# A nanobody interface with Sinomonas alkylmercury lyase

## The starting design

The starting design is a 116-residue nanobody (VHH) modelled against alkylmercury lyase from Sinomonas, using a sequence that may be one domain of the enzyme. All structures and binding outcomes here are computed, and none is measured.

Target: MRFPPTIHVLYIEDCPNWEGALRLARDAAWSAGAAEVDVLATEVSTPQQAAQLGFAGSPTILVAGRDPFPGVRSPALKCRVFQTSGGPSGLPDRGQLVQAIRTAIAA

Starting nanobody: EVQLVESGGGLVQAGGSLRLSCAASGSITNVLGMGWYRQAPGKQRVVVASITSGGSTKYSNSVKGRFTISRDNAKNTVYLQMNSLKPEDTAVYYCWLQELNEPRYWGQGTQVTVSS

Structure prediction before any mutation:
């Protein structure tokens, strides 16, 4: 059975990249051929919530419940650095996110 | 292992109301969100409404103002209050639940039929 995957963006408002992460996720979903994908944002307020949701720094982008990017899960409420082809960044590579979404659609 | 059981579907006249329920049971630990999809005969499954573990909601444009999603976190149950029903709302409604690092779970669906 093929339901469109859901993308969850976990963030803290103080880190500046969360709106960019939402735009990136929507764009990547469109590029992956999944215009019906639900992109949901959840603000993380406590270290307990961070642990329960699999937060790995802001933003955390979960594709079908899984974080496709390397990193250590941490309950600390901090900004995330992604290792990208262009070096460290506050957002992940667009192409890697598109591929993660394509994989989730095929599953 | 999670099981989802939908209830509340049925036949209703246009303009009427129905309330769908979906109860999740089993080993439930790290819920990211729950929601509803629907599929009319011969059509693709489409999003109806979603709710996150933090209580944020999202609705498709076709149901905004008529449908309300809500959640009982203690019981891992999600509800869909459907008011002002139209024949175009006729579909099988599927509940879903997403956990951290788990496949998406969904129910078997409940039929909603809106007669004119």
């Amino acid at each position: 059975m093929r339901f469109p995957p859901t993308i969850h963006v976990l963030y803290i408002e103080d880190c500046p990249n969360w709106e960019g992460a939402l735009r990136l996720a929507r764009d990547a979903a469109w590029s992956a051929g999944a215009a019906e994908v639900d992109v949901l944002a959840t603000e993380v307020s406590t270290p307990q919530q961070a642990a329960q949701l699999g937060f790995a720094g802001s933003p955390t982008i979960l594709v079908a419940g899984r974080d496709p990017f390397p990193g250590v899960r941490s309950p600390a409420l901090k900004c995330r650095v992604f290792q990208t082809s262009g070096g460290p960044s506050g957002l992940p590579d667009r192409g890697q996110l598109v591929q993660a979404i394509r994989t989730a659609i095929a599953a | 292992e999670v099981q989802l059981v939908e209830s509340g579907g049925g036949l209703v006249q246009a303009g009427g109301s129905l309330r769908l329920s979906c109860a999740a049971s089993g080993s439930i630990t790290n819920v990211l969100g729950m929601g509803w999809y629907r599929q009319a005969p011969g059509k693709q499954r489409v999003v109806v409404a979603s709710i996150t573990s933090g209580g944020s909601t999202k609705y498709s444009n076709s149901v905004k103002g008529r449908f309300t999603i809500s959640r009982d976190n203690a019981k891992n149950t999600v509800y869909l209050q459907m008011n002002s029903l139209k024949p175009e709302d006729t579909a099988v409604y599927y509940c879903w639940l997403q956990e951290l690092n788990e496949p998406r779970y969904w129910g078997q669906g409940t039929q909603v039929t809106v007669s004119s």

Residues are numbered sequentially along each chain, not by an antibody scheme. All three binding loops (CDRs) meet the target. In CDR1, Asn30 touches target Gln52, and Leu32 sits among target His8, Leu53 and Leu62. In CDR2, Ser50, Thr52 and Lys58 face the target strand bearing Asp38 and Leu40. CDR3 reaches target Leu53 and Gly54, the loop from Ala64 to Arg66, and the N-terminal segment. Framework residues Arg45, Tyr94 and Trp106 gather around target Phe3.

Each variant is built from the best design so far, called the working design, and compared with it. Changes carry forward only when predicted binding improves.

## The Leu53 patch and the Asp38 strand of the target

With Leu100 changed to Ile in CDR3, the binder is predicted to bind the target far less readily. Leu100 rests against target Leu53 and Gly54, where a helix gives way to a loop, whereas the variant has no reliable placement. The two side chains are equally large and both hydrophobic, so shape is the likely issue: isoleucine branches closer to the backbone.

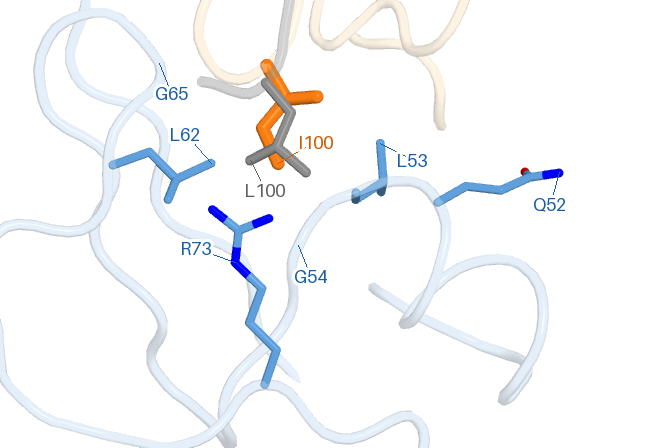
Leu100 to Ile near target Leu53 and Gly54, with the old side chain gray, the new one orange and target residues blue. Only one of the repeated predictions is pictured each time, with dashes for its possible hydrogen bonds; the description keeps to bonds found in a majority of the models.

For Leu32 to Pro in CDR1, the prediction is much worse. Leu32 bridges target His8 and Leu62, both on strands, and the helical Leu53. With proline, the model cannot settle on a bound arrangement. Proline reaches less far and restricts the backbone, so it may both vacate this patch and distort the loop.

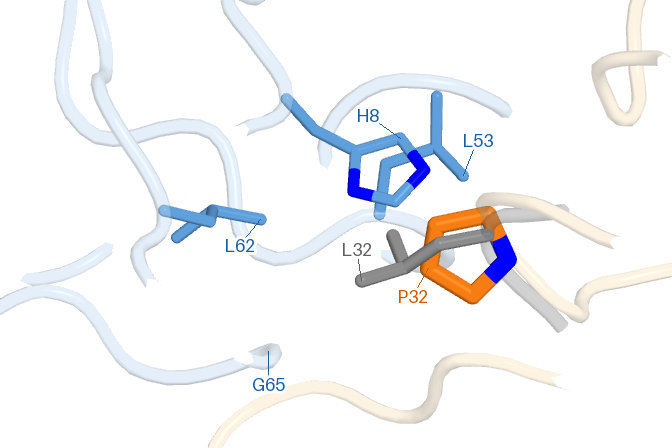
Leu32 to Pro, laid onto the working design's pose, with target His8, Leu53 and Leu62.

The Ser50 to Thr variant should bind much less avidly than the working design. Ser50, in CDR2, hydrogen-bonds to target Asp38 and touches target Leu40. Threonine retains a hydroxyl, yet the docking becomes uncertain. Its extra methyl group may crowd the strand or turn the hydroxyl away from the carboxylate.

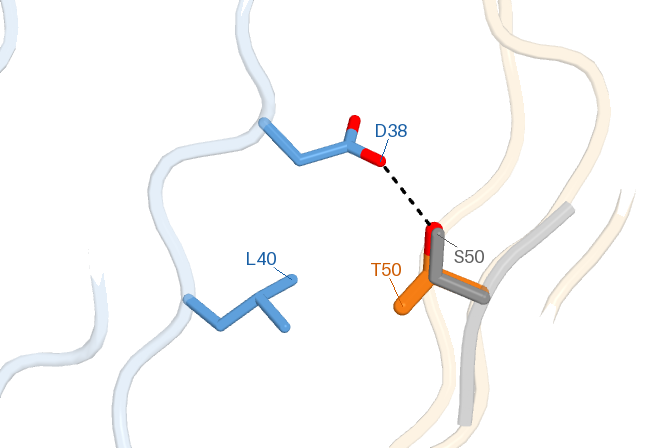
Ser50 to Thr beside target Asp38 and Leu40.

## The target's N-terminal segment and the approach to Asp38

When Arg104 changes to Val in CDR3, predicted binding goes up. Arg104 hydrogen-bonds to target Thr6 and the backbone of Pro4, and lies against Pro5 and Thr6. Valine makes no persistent contact with the target, so the contacts do not explain the gain. One possibility is that the smaller, less flexible residue helps CDR3 adopt its bound shape. Val104 enters the working design.

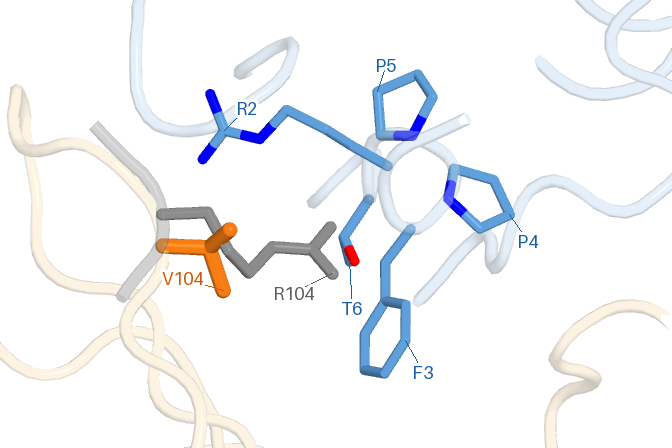
Arg104 to Val alongside the target segment from Arg2 to Thr6.

With Lys58 changed to Trp in CDR2, the binder is expected to bind more readily. Lysine forms a salt bridge with target Asp38, hydrogen-bonds to the Val39 backbone and touches Leu40, but also sits near the like charge of target Arg26. Tryptophan spreads across target Glu36, Val37, Asp38 and Leu40. Broader packing and relief from repulsion plausibly outweigh the lost salt bridge.

Elsewhere, binder Tyr37 and Ser56 gain hydrogen bonds to the backbones of target Pro4 and Ala41, respectively, and the backbone of binder Asn61 gains one to target Glu36. Binder Gln98 loses contact with target His8. The working design now carries Trp58 and Val104.

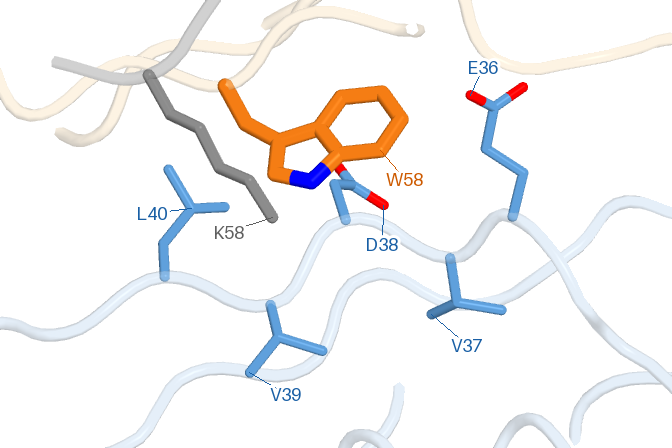
Lys58 to Trp against target residues Glu36 through Leu40.

## The Gly65 loop of the target and neighbouring surfaces

For Leu32 to Tyr together with Ser50 to Asp, the computed verdict is much worse. In the working design, Leu32 contacts target His8, Leu53, Leu62 and Gly65, while Ser50 bonds to target Asp38. The variant yields no dependable complex. Tyrosine may be too bulky, and aspartate would face another negative charge, but the two effects cannot be separated.

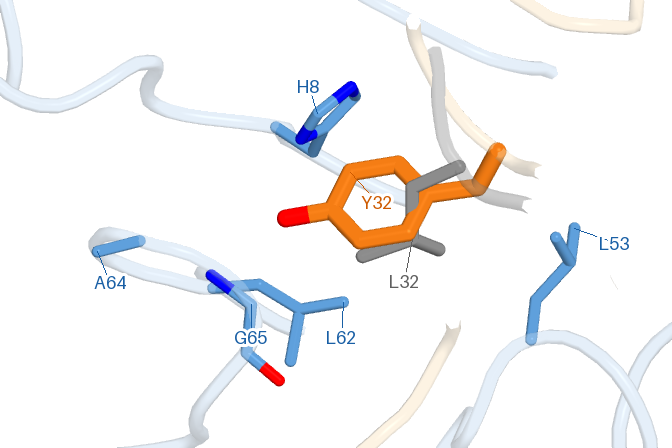
Leu32 to Tyr, overlaid on the working design's pose, with target His8, Leu53, Leu62 and Gly65.

The variant combining Gly33 to Arg in CDR1 with Asn101 to Asp in CDR3 should bind far less avidly than the working design. Gly33 only grazes target His8, while Asn101 uses its backbone to hydrogen-bond with target Gly65 and Arg66. The altered binder cannot be placed with confidence. Arginine may lack room at a glycine site, although this pair does not reveal which change is responsible.

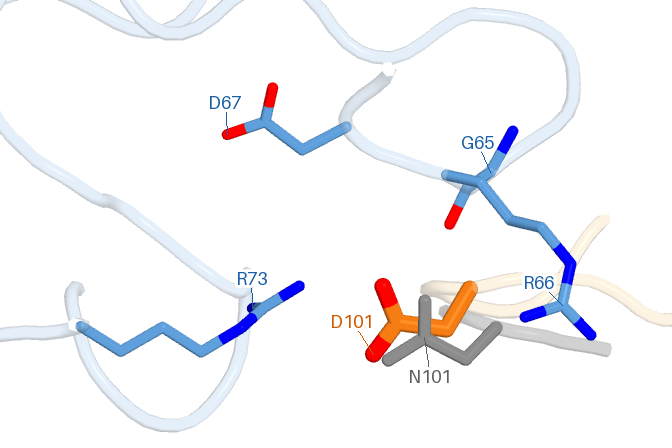
Asn101 to Asp, superposed on the working design's pose, near target Gly65, Arg66, Asp67 and Arg73.

With Asn101 to Asp alone, predicted binding goes down sharply. Again no clear binding mode emerges, so this change is sufficient for a large loss without Arg33. The bonds to target Gly65 and Arg66 use backbone atoms that aspartate also has, and so do not explain the result. A charge held this close to the main chain may disturb the loop's geometry.

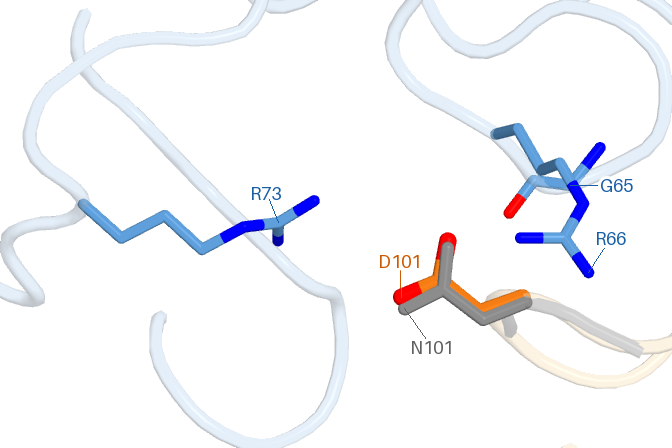
Asn101 to Asp, laid onto the working design's pose, with target Gly65, Arg66 and Arg73.

With Leu32 changed to Phe, the binder is predicted to engage the target far less readily. Leucine's fit among target His8, Leu53, Leu62 and Gly65 gives way to an uncertain pose. Since phenylalanine is also hydrophobic, the result suggests that its larger, flat ring is a poor match for this space.

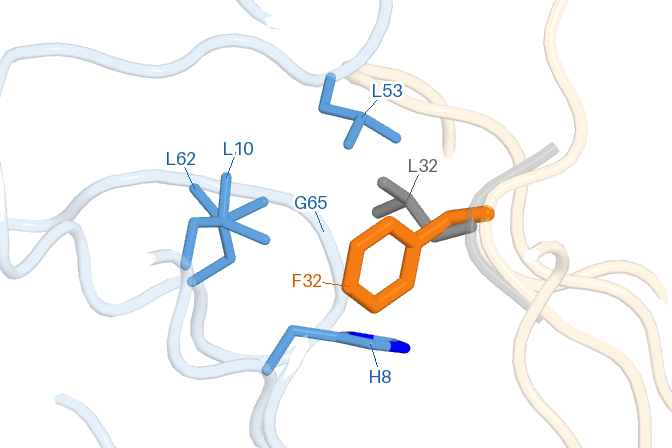
Leu32 to Phe, overlaid on the working design's pose, among target His8, Leu10, Leu53 and Leu62.

For Ser50 to Gln, the modelled outcome is much worse. Serine's hydrogen bond to target Asp38 is one that glutamine could make in principle, but the variant has no convincing placement. As with threonine, the likely difficulty is fitting anything larger than serine so close to the strand.

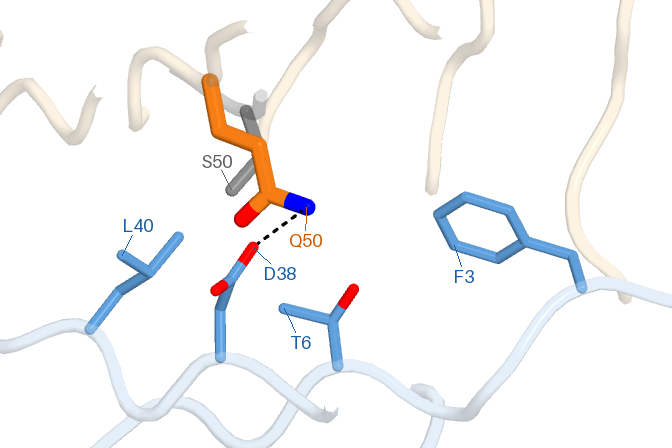
Ser50 to Gln with target Phe3, Thr6, Asp38 and Leu40.

The variant pairing Thr52 to Ile with Asn101 to Gln should bind much less avidly than the working design. Thr52, in CDR2, leans on target Leu40, and Asn101 bonds to target Gly65 and Arg66. Isoleucine removes a hydroxyl and adds bulk, while glutamine lengthens the amide side chain. The resulting pose is unreliable, and either change could be the cause.

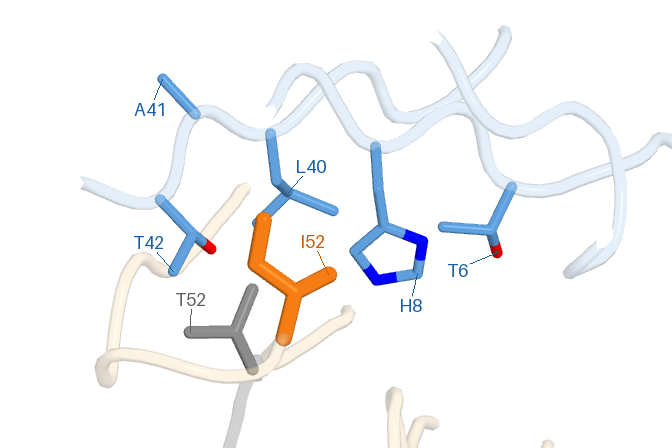
Thr52 to Ile, superposed on the working design's pose, near target His8, Leu40 and Thr42.

When Asn30 changes to Met and Asn101 to Trp, expected binding falls steeply. Asn30 lies against target Gln52, and Asn101 against the target's Gly65 loop. Both small polar residues become larger and more hydrophobic, and no well-defined complex results. These fairly polar surroundings may not suit them, but neither change is tested alone.

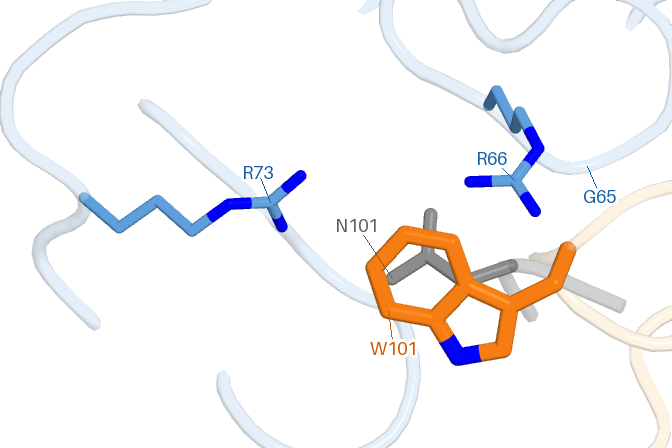
Asn101 to Trp, laid onto the working design's pose, beside target Gly65, Arg66 and Arg73.

With Leu32 changed to Val, the binder is modelled as binding far less readily. Its position on the target becomes uncertain, perhaps because valine is too short to span target His8, Leu53, Leu62 and Gly65. Smaller and larger replacements both fare poorly, which points to a need for leucine's particular shape.

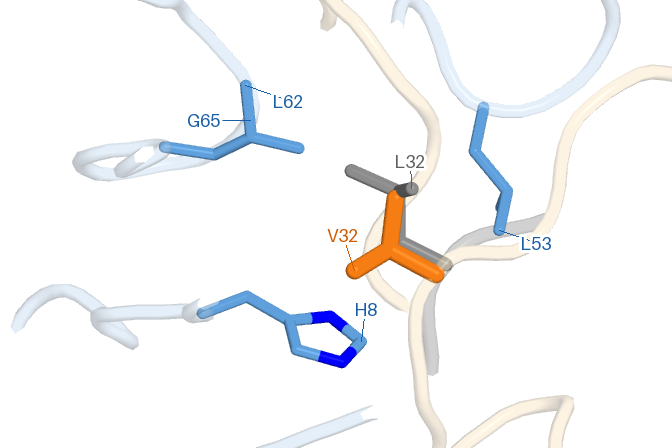
Leu32 to Val among target His8, Leu53, Leu62 and Gly65.

## The target surface from Glu36 to Leu40

For Trp58 to Val, the prediction is much worse. Valine keeps the contact with target Leu40 but no longer covers Glu36, Val37 or Asp38. The hydrogen bonds from binder Tyr37 to target Pro4 and from binder Asn61 to target Glu36 disappear, as does the contact between binder Leu32 and target Gly65. Tryptophan's breadth appears to matter more than hydrophobicity alone.

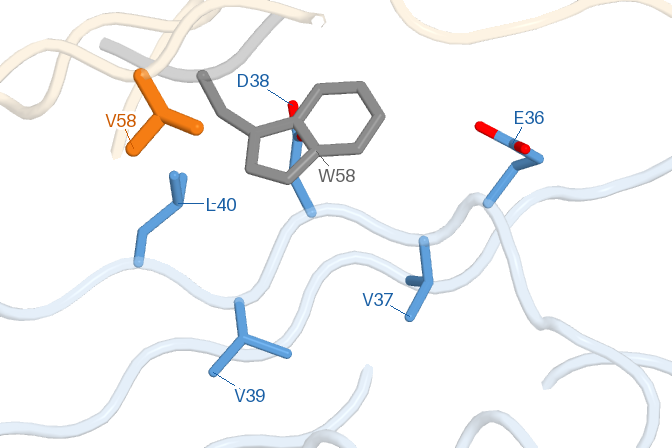
Trp58 to Val over target residues Glu36 through Leu40.

The variant with Trp58 to Lys and Glu102 to Gln should bind less avidly than the working design. Lysine restores the salt bridge to target Asp38 and touches Leu40, but the hydrogen bonds made by binder Tyr37, Ser56 and Asn61 are lost. In CDR3, Glu102 only brushes target Ala64 and Arg66, and glutamine brushes Ala64 alone. The decline agrees with the earlier preference for Trp58, though Gln102 may contribute.

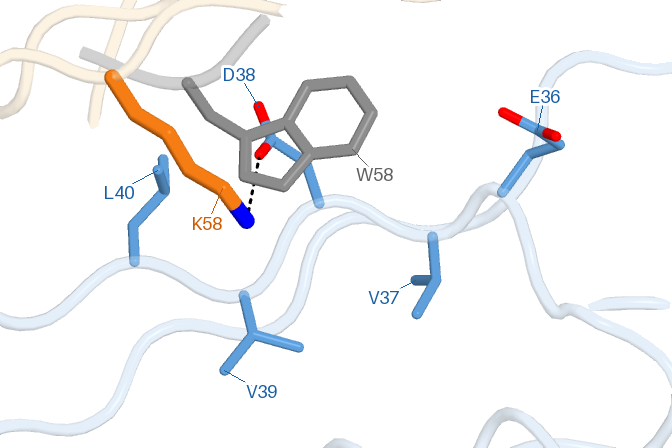
Trp58 to Lys beside target Glu36, Val37, Asp38 and Leu40.

## CDR3 and its target partners

When Ser53 changes to Ile in CDR2 and Asn101 to Glu in CDR3, predicted binding rises. Glu101 keeps the backbone hydrogen bonds to target Gly65 and Arg66, rests against Arg66 and adds a salt bridge to target Arg73. Binder Ser53 only skims target Leu53, and isoleucine lightly touches both it and target Thr42. Binder Gln98 loses its hydrogen bond to the backbone of target Ala64.

Glutamate is one methylene longer than aspartate and may carry its charge to Arg73 where aspartate cannot. This is a plausible source of the gain, but no variant separates it from Ile53. Both changes join the working design.

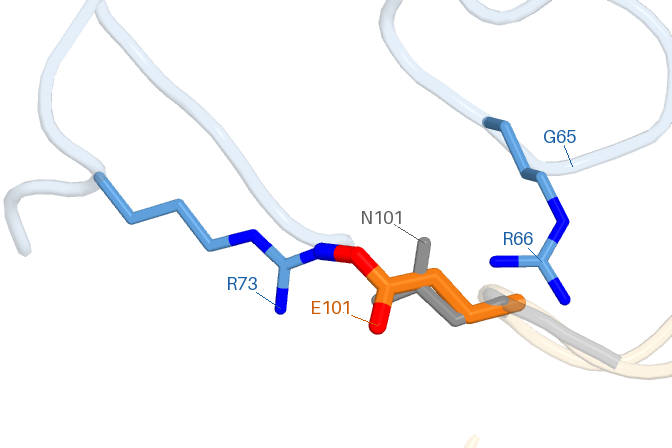
Asn101 to Glu with target Gly65, Arg66 and Arg73.

With Leu100 changed to Arg, the binder is expected to bind far less readily. Leucine's packing against target Leu53 and Gly54 gives way to an ill-defined complex. A long, charged side chain probably suits this nonpolar contact poorly, and the earlier isoleucine result suggests that shape matters as well.

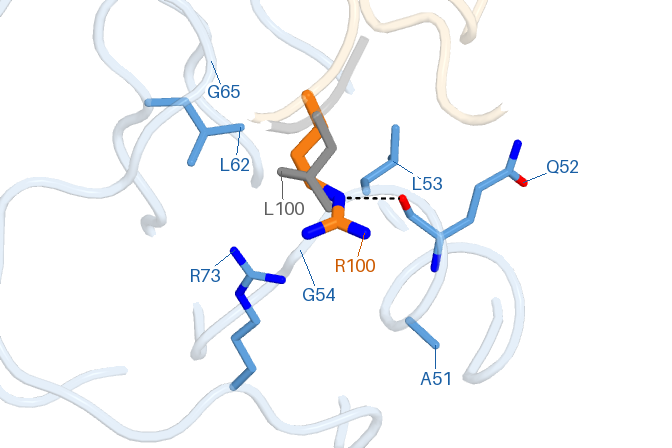
Leu100 to Arg near target Leu53, Gly54 and Arg73.

For Trp96 to Ser at the base of CDR3, the computed outcome is much worse. Trp96 lies against target Thr6, and with serine the binder finds no reliable position. That modest contact may not account for the whole loss, since the large ring could also support the nanobody's own binding surface.

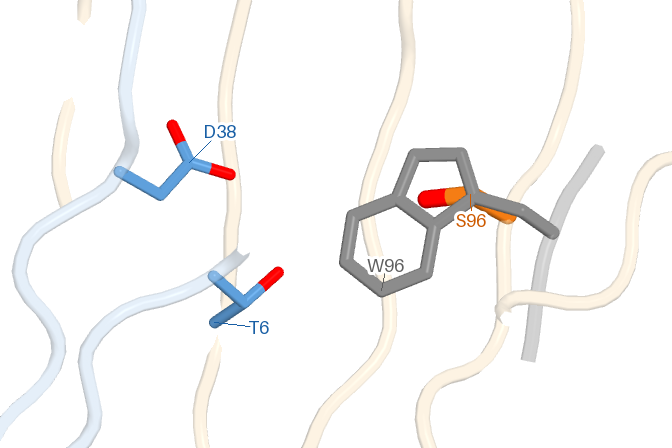
Trp96 to Ser with target Thr6 and Asp38.

## The resulting interface

The best design overall carries Ser53 to Ile, Lys58 to Trp, Asn101 to Glu and Arg104 to Val. Its predicted binding is far better than that of the starting design, with moderate confidence in the modelled interface.

Final nanobody: EVQLVESGGGLVQAGGSLRLSCAASGSITNVLGMGWYRQAPGKQRVVVASITIGGSTWYSNSVKGRFTISRDNAKNTVYLQMNSLKPEDTAVYYCWLQELEEPVYWGQGTQVTVSS

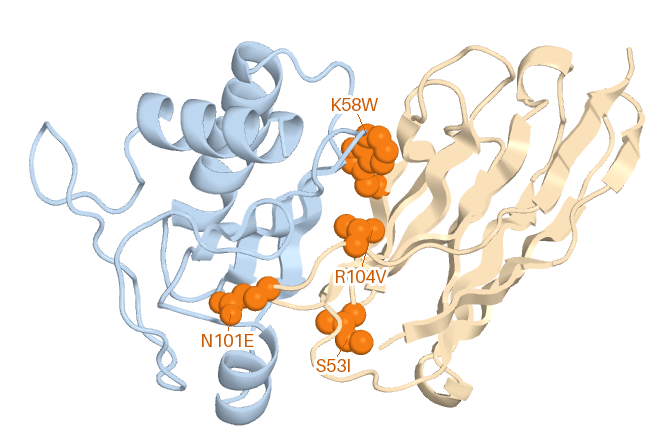
The whole final complex, with the target pale blue, the binder pale orange and side chains that differ from the start as orange spheres.

The predictions favor a binder that meets the target's Leu53 patch with leucines at positions 32 and 100. Along the target's Asp38 strand, they favor a small hydrogen-bonding serine at 50 and a broad aromatic tryptophan at 58, with Thr52 retained beside target Leu40. At the target's Gly65 loop, they favor backbone hydrogen bonds from position 101 and a glutamate long enough to reach target Arg73, a benefit seen only together with binder Ile53. Near the target's N-terminus, the preferred design keeps Trp96 against Thr6 and framework Tyr37, Arg45 and Trp106 around Phe3, with valine in place of arginine at 104.

The predictions argue against resizing or reshaping either leucine, enlarging Ser50, shrinking Trp58 or Trp96, or placing aspartate at 101. Even conservative changes such as Leu100 to Ile and Ser50 to Thr bring large predicted losses, so this target appears to need the right side-chain shape as well as the right chemistry.